Engineer: The target is a PIN domain nuclease from a toxin-antitoxin system of the FCB group: MNILLDTHILIWSIVDPDQIPKPILNKIEDSGNKVYVSYITLWEIALKQSIGKLDLKGFDIKDLPDFCIQQGFEFISLESSDSLGISNLPSKENHRDPFDRMLIVQAKNRDYFFASVDEKMDQYRADGLKLLNS

The starting binder is an antibody Fv: VH: EVQLVESGGGLVQPGGSLRLSCAASGYTFSFYRMNWVRQAPGKGLEWMGWIRARLGNTIYADSVKGRFTFSLDTSKSTAYLQMNSLRAEDTAVYYCARQLSPFALDYWGQGTLVTVSS VL: DIQMTQSPSSLSASVGDRVTITCKASQNISRWLAWYQQKPGKAPKALIYSADYLLSGVPYRFSGSGSGTDFTLTISSLQPEDFATYYCQQSRLFIGTFGQGTKVEIK

Modelled complex:
């Protein structure tokens, strides 16, 4: 299966892998699965660090691309269909994070499973999102 | 709590073979790299390389490449070091150590002594 | 391979002394250096990672500094339990080469 990581799962893989829930970890560890990281996630990490909202415990964000490659993760870039696809993703009153919503569109556009621990993601199943978190 | 326990050391003749084990507990075994580090009597630490269960990745130091092989049994949370064509200069205490991401070797076993002597 | 050179190779000091150990990398390793303490007959113990981050349970008298190629471990007030051998290790992406060690002996 093809799996897109949310930002928290990637961060935990760097600083605290034991925080990753076992069902998600088992799918990430399965050699039959492909694991993807969006450049949107790299952007979110870089932004949050630059404004003091993220502590990677001394991990240098310039090493993120090499770290992901060494973990066997593949990157996905932002396509115009991803950017414009937001217009077709229904608004949710309790979920407005633009990074998360962009990742959801990218997962939907590619028919990838989305790996996240955010319980608010369940409401996107009705919009065609495939989740690993249950 | 995280624990690493090496075993399988002993006396072996030059040209011989030996397999060391590193039994791990207290953490998610397959997500961390397991490193092997050796220390000859009265000498410093020598990094030998690492193995990770996910994707079967390995890195070997040049000093052991070709003669030594890392492997895992994830069902037993155990790493193995297969040593072949042993030489007197391989006499050392062999440690396994867990890699905390790219940061450090944060947990170490107690070590197991390998003596290569005729 | 990246070579790690520690200075000095040994030193003698008294309880209460400020001790400084240096480590030099043969090429830029950013902040990716770890420090270890080893007592005779025991496994090494990690003290510091990423140049200046203390691991949990490590006394605050230990501190690290540096980036690029030049790194320092400082013990602000040496205690009896601090007499040991200290190693630096390059930890950028691939854990690798140790320094040759610095033995801190009682004077």
């Amino acid at each position: 299966m093809n799996i897109l990581l949310d930002t928290h799962i990637l961060i935990w893989s760097i600083v605290d892998p034991d925080q990753i829930p076992k069902p998600i970890l088992n799918k990430i560890e399965d050699s039959g699965n492909k694991v993807y990281v969006s450049y949107i996630t790299l952007w979110e990490i870089a932004l949050k660090q630059s404004i003091g909202k993220l502590d990677l415990k001394g991990f240098d964000i310039k090493d993120l691309p090499d770290f992901c490659i060494q973990q066997g993760f593949e990157f996905i870039s932002l396509e115009s269909s991803d950017s414009l696809g937001i217009s077709n993703l229904p608004s949710k009153e309790n979920h407005r994070d633009p990074f998360d919503r962009m990742l959801i569109v990218q997962a939907k556009n590619r028919d990838y499973f989305f790996a996240s621990v955010d319980e608010k993601m369940d409401q996107y199943r009705a919009d065609g999102l495939k989740l690993l978190n249950s | 709590e995280v624990q690493l326990v090496e075993s399988g050391g002993g006396l072996v003749q030059p040209g011989g073979s030996l397999r060391l084990s590193c039994a791990a507990s207290g953490y998610t075994f397959s997500f961390y790299r397991m490193n092997w580090v050796r220390q000859a009597p009265g000498k410093g630490l020598e990094w030998m390389g690492w193995i990770r269960a996910r994707l079967g990745n390995t890195i070997y130091a040049d000093s052991v490449k070709g003669r030594f092989t890392f492997s895992l049994d994830t069902s037993k949370s155990t790493a193995y070091l297969q040593m072949n064509s042993l030489r007197a200069e391989d006499t050392a205490v062999y440690y396994c150590a867990r890699q905390l991401s790219p940061f450090a070797l944060d947990y170490w076993g107690q070590g197991t002594l390998v003596t290569v002597s005729s | 391979d990246i070579q790690m050179t520690q200075s000095p190779s040994s030193l003698s000091a008294s309880v209460g002394d400020r001790v400084t150990i240096t480590c030099k990398a043969s090429q830029n390793i950013s902040r990716w250096l770890a420090w270890y303490q080893q007592k005779p007959g025991k496994a090494p113990k990690a003290l510091i990672y990423s140049a200046d981050y203390l691991l949990s349970g490590v006394p605050y008298r230990f501190s690290g500094s540096g980036s690029g190629t030049d790194f320092t471990l400082t013990i602000s007030s040496l205690q009896p339990e601090d007499f040991a051998t200290y190693y630096c290790q390059q930890s950028r992406l691939f854990i690798g080469t140790f320094g040759q060690g610095t033995k801190v002996e009682i004077k």

How does it sit on the target?

Analyst: It has no reliable pose. All structures and outcomes here are computed, not measured. Numbering is sequential along each chain; H: and L: mark the binder's heavy and light chains, and target residues have no prefix.

Engineer: Does H:Tyr27His + L:Tyr53Asp, in CDR-H1 and CDR-L2, tend to improve or spoil binding?

Analyst: Neither tyrosine has dependable contacts, and the pair is predicted to do neither. The pose remains uncertain, so the starting design stays the current lead.

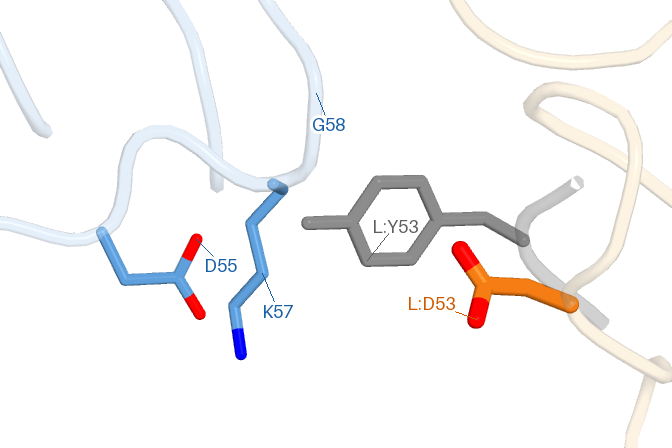
L:Tyr53Asp is shown with Asp55, Lys57 and Gly58, the old side chain in gray, the new in orange and target residues in blue. In every panel, a dashed line is a polar contact in that particular model; some don't hold up in repeat predictions, and the text doesn't count them.

Engineer: Would H:Ser30Phe, in CDR-H1, bind better or worse than the current lead?

Analyst: The serine has no assignable partner. The variant is predicted to bind better and becomes the current lead. A pose emerges with the phenylalanine against Ile28 and Glu29, possibly helped by covering nonpolar helix surface.

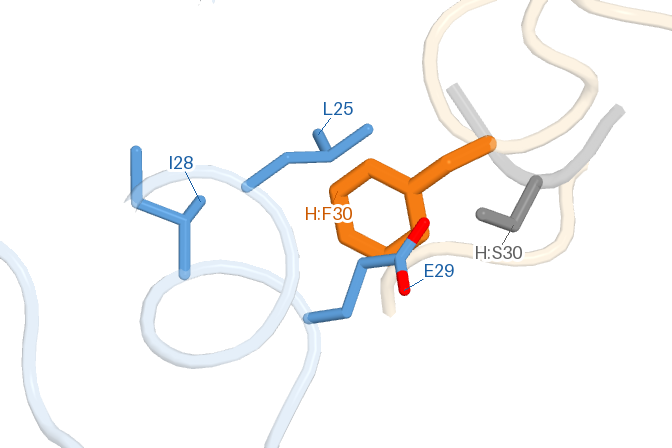
H:Ser30Phe is shown with Leu25, Ile28 and Glu29.

Engineer: Is the effect of L:Trp32Lys on affinity positive, negative or null?

Analyst: This CDR-L1 tryptophan lies against Phe59, Asp60 and Asp63, hydrogen bonding to the last. The predicted effect is positive, and the edit is kept. Lysine forms a salt bridge with Asp63, which probably outweighs the lost ring packing.

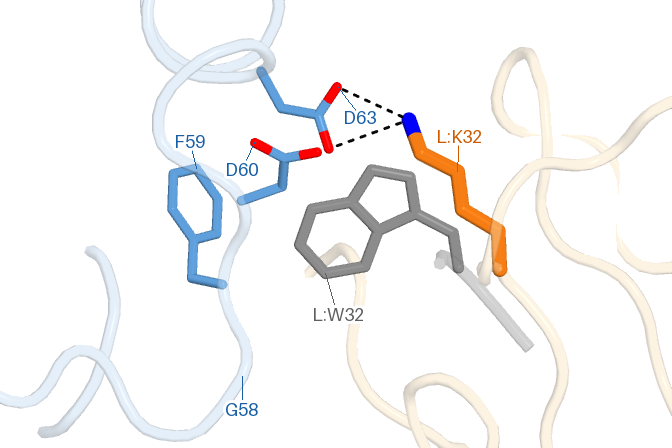
L:Trp32Lys is shown with Phe59, Asp60 and Asp63.

Engineer: Does H:Phe31Tyr reduce affinity?

Analyst: This CDR-H1 phenylalanine nestles among Ser13, Pro17, Ile20 and Leu25. Yes, predicted affinity decreases, so phenylalanine stays. Tyrosine keeps those contacts except Ser13; its hydroxyl may be too polar or bulky for this largely hydrophobic pocket.

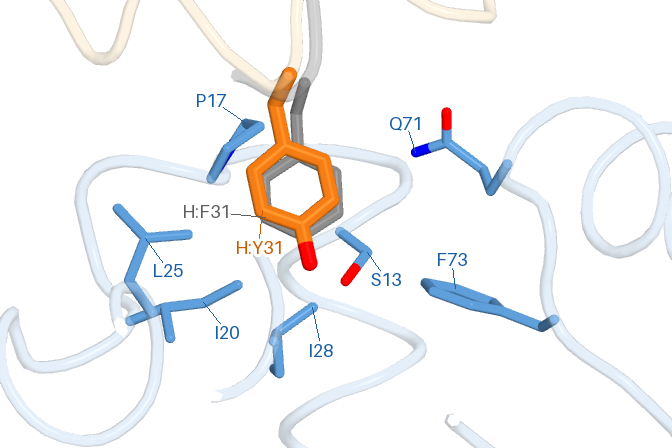
H:Phe31Tyr is shown with Ser13, Pro17, Ile20 and Leu25.

Engineer: Does H:Phe103Arg + L:Tyr53Phe improve or spoil binding?

Analyst: H:Phe103, in CDR-H3, touches Phe59, while L:Tyr53 rests on Lys57 and Gly58. The prediction is neither, so the current lead stands. Arginine contacts Lys57 instead, and the new phenylalanine keeps the tyrosine's partners, suggesting that the hydroxyl matters little.

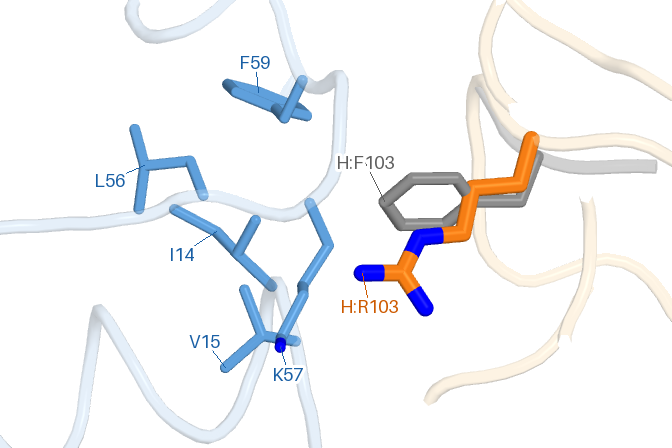
H:Phe103Arg is shown with Lys57 and Phe59.

Engineer: Would the reversion H:Phe30Ser bind better or worse?

Analyst: The phenylalanine now covers Leu25, Ile28 and Glu29. Predicted binding is about the same, and phenylalanine stays. Serine touches Glu29 and hydrogen bonds to it, perhaps compensating. Despite its earlier benefit, the ring seems dispensable with L:Lys32 present.

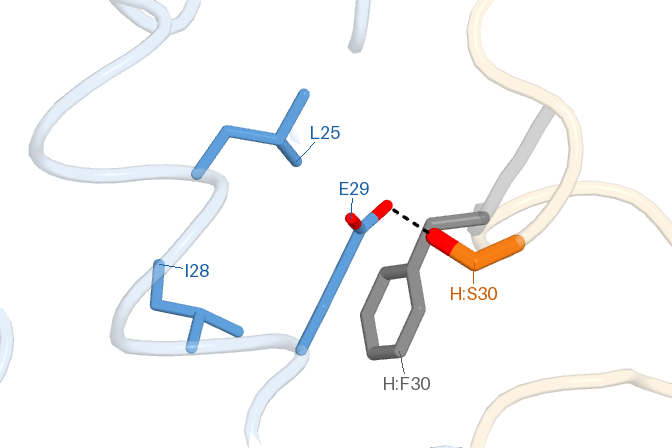
H:Phe30Ser is shown with Leu25, Ile28 and Glu29.

Engineer: Is the effect of H:Arg54His + L:Phe94Tyr positive, negative or null?

Analyst: The CDR-H2 arginine hydrogen bonds to the backbones of Ile28, Asn33 and Gln71; the CDR-L3 phenylalanine leans on Asp66 and Gln70. The computed effect is positive, and both edits carry forward. Histidine holds only Gln71, while tyrosine keeps Gln70 and hydrogen bonds to Asp66. That bond might explain the gain, but the edits' effects cannot be separated.

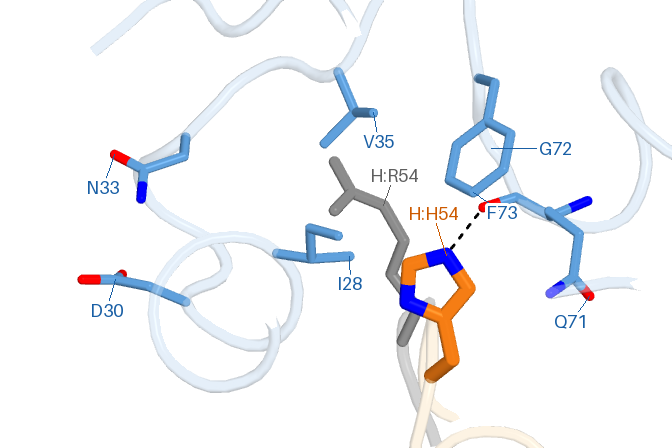
H:Arg54His is shown with Ile28, Asn33 and Gln71.

Engineer: Does H:Phe31Met reduce affinity?

Analyst: The ring currently contacts Pro17, Ile20, Leu25 and Ile28. No, modelled affinity seems steady, and the current lead is unchanged. Methionine reaches Ser13, Pro17 and Leu25, so a flexible hydrophobic chain can apparently stand in.

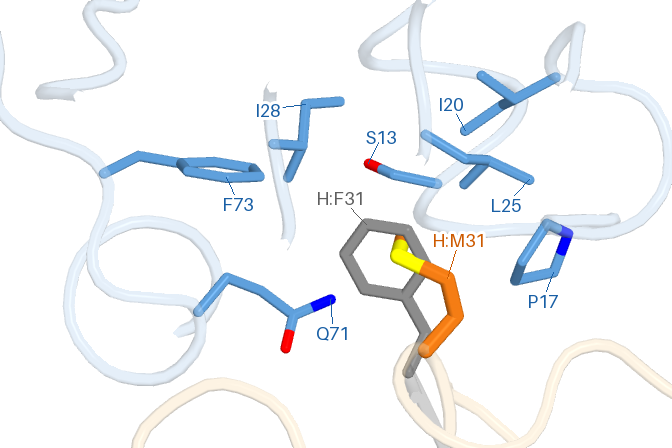
H:Phe31Met is shown with Ser13, Pro17, Ile20, Leu25 and Ile28.

Engineer: Does H:Arg33Ala tend to improve or spoil binding?

Analyst: This CDR-H1 arginine only grazes Gln70. The edit improves predicted binding and is kept. Alanine makes no lasting contact, but H:Trp50 and H:Arg52 now settle against Gln70, and H:Arg52 hydrogen bonds to its side chain instead of its backbone. Contacts with Gln71 and Gly72 are lost, yet removing a bulky charge plausibly lets the neighbors fit better.

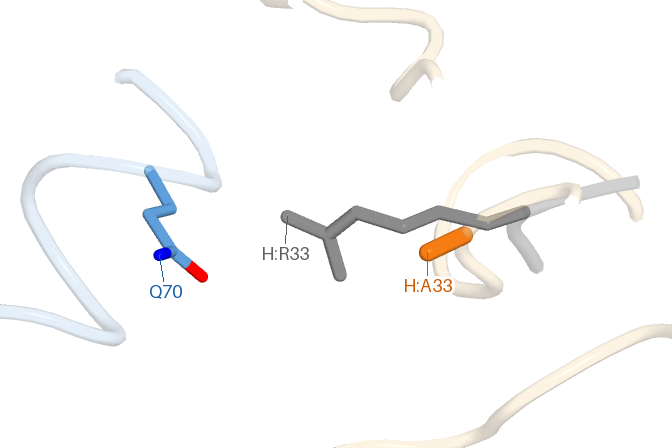
H:Arg33Ala is shown with Gln70.

Engineer: Would H:Arg52Ser + L:Ser50Val bind better or worse?

Analyst: The CDR-H2 arginine holds Gln70, and the CDR-L2 serine hydrogen bonds to the Gly58 backbone. Predicted binding is far worse, so both edits are dropped. The new serine still touches Gln70 but bonds to its backbone, while H:Asn57 loses its own bond there. Valine touches Gly58 without a hydroxyl to offer. Disrupted hydrogen bonding at either site could be responsible.

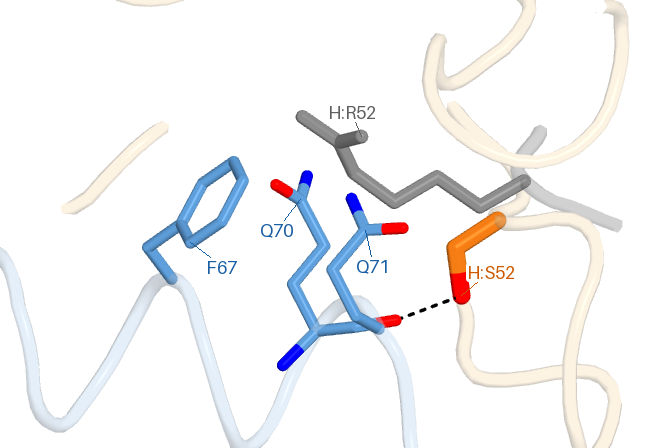
H:Arg52Ser is shown with Phe67, Gln70 and Gln71.

Engineer: Is the effect of H:Tyr27Val + H:Phe103Met positive, negative or null?

Analyst: The tyrosine just brushes Asp18, and the phenylalanine now has no persistent contact. The predicted effect is strongly negative; neither edit is kept. Valine still brushes Asp18, methionine meets Phe59, and H:Thr28 switches its hydrogen bond from Asp18 to Glu29. These contacts hardly explain so large a loss, though the tyrosine may support the shape of CDR-H1.

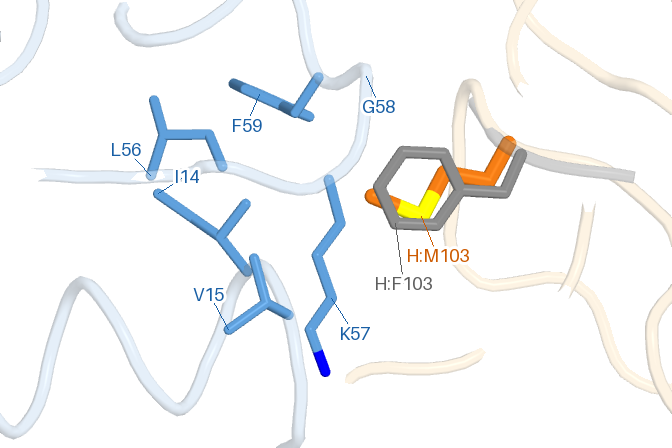
H:Phe103Met is shown with Ile14, Val15 and Phe59.

Engineer: Does L:Tyr94Leu reduce affinity?

Analyst: The tyrosine lies across Asp66 and Gln70. Yes, affinity is expected to decrease, so tyrosine stays. Leucine retains only Gln70, probably lacking the reach to span both helix residues.

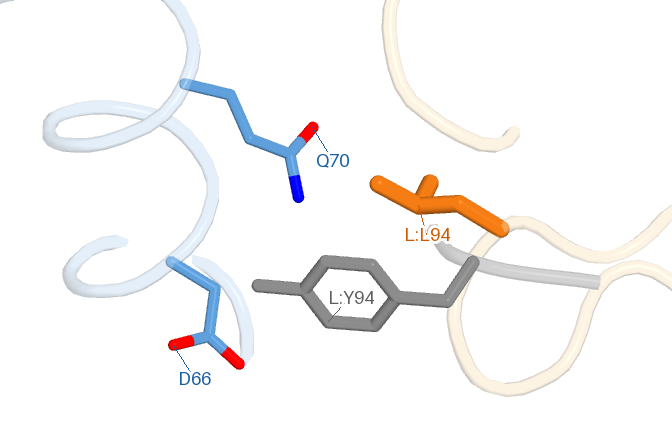
L:Tyr94Leu is shown with Asp66 and Gln70.

Engineer: Does H:Phe31Ile improve or spoil binding?

Analyst: Here phenylalanine contacts Ser13, Pro17, Ile20, Leu25, Ile28 and Phe73, and its backbone hydrogen bonds to Gln71. The edit badly spoils predicted binding and is discarded. Isoleucine keeps only Pro17. Short and branched near the backbone, it probably cannot enter the pocket as phenylalanine and methionine do.

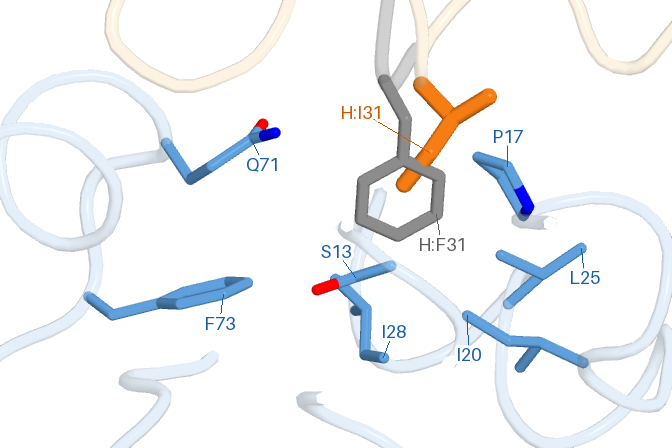
H:Phe31Ile is shown with Pro17, Ile20, Leu25 and Phe73.

Engineer: Would H:His54Arg + H:Ser101Ala bind better or worse?

Analyst: The histidine touches Gln71 and Gly72; the CDR-H3 serine touches Phe59 and Phe67. The variant is predicted to bind better and becomes the current lead. Arginine hydrogen bonds to the backbones of Ile28, Asn33 and Gly72, while alanine adds Ile14 to its nonpolar surroundings. Either could help, and the result cautions against crediting histidine for the earlier gain.

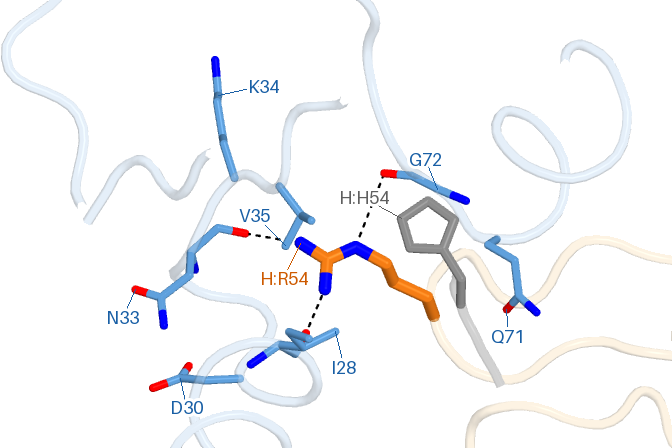
H:His54Arg is shown with Ile28, Asn33, Gln71 and Gly72.

Engineer: Which design is best overall?

Analyst: That one, which is predicted to bind far better than the start, with a confidently modelled interface. It carries H:Ser30Phe + H:Arg33Ala + H:Ser101Ala + L:Trp32Lys + L:Phe94Tyr: VH: EVQLVESGGGLVQPGGSLRLSCAASGYTFFFYAMNWVRQAPGKGLEWMGWIRARLGNTIYADSVKGRFTFSLDTSKSTAYLQMNSLRAEDTAVYYCARQLAPFALDYWGQGTLVTVSS VL: DIQMTQSPSSLSASVGDRVTITCKASQNISRKLAWYQQKPGKAPKALIYSADYLLSGVPYRFSGSGSGTDFTLTISSLQPEDFATYYCQQSRLYIGTFGQGTKVEIK

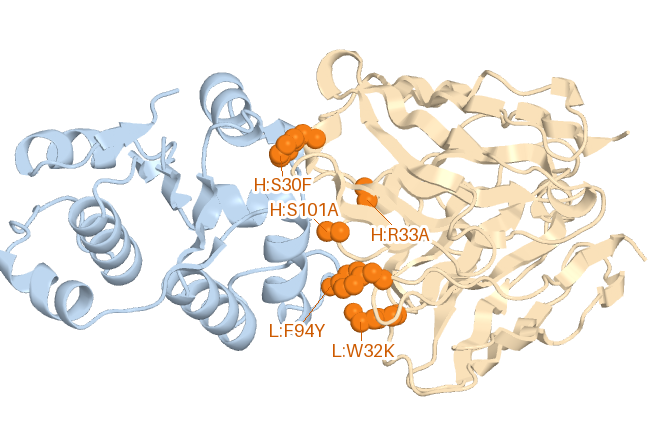
The final complex is shown with the target pale blue, the binder pale orange and side chains that differ from the start as orange spheres.

Engineer: What does this target want from a binder?

Analyst: The predictions favor a deep-reaching hydrophobic side chain at H:31, phenylalanine or methionine, in the pocket around Pro17 and Leu25. They favor lysine at L:32 opposite Asp63, tyrosine at L:94 across Asp66 and Gln70, and a small residue at H:33, with H:Trp50 and H:Arg52 engaging Gln70. H:30 is more forgiving.

Paired edits suggest, less firmly, alanine at H:101 against Ile14, Phe59 and Phe67, and hydrogen bonds to the target backbone from H:Arg54 and L:Ser50. The predictions disfavor tyrosine and especially isoleucine at H:31, leucine at L:94, and the pairs H:Arg52Ser + L:Ser50Val and H:Tyr27Val + H:Phe103Met.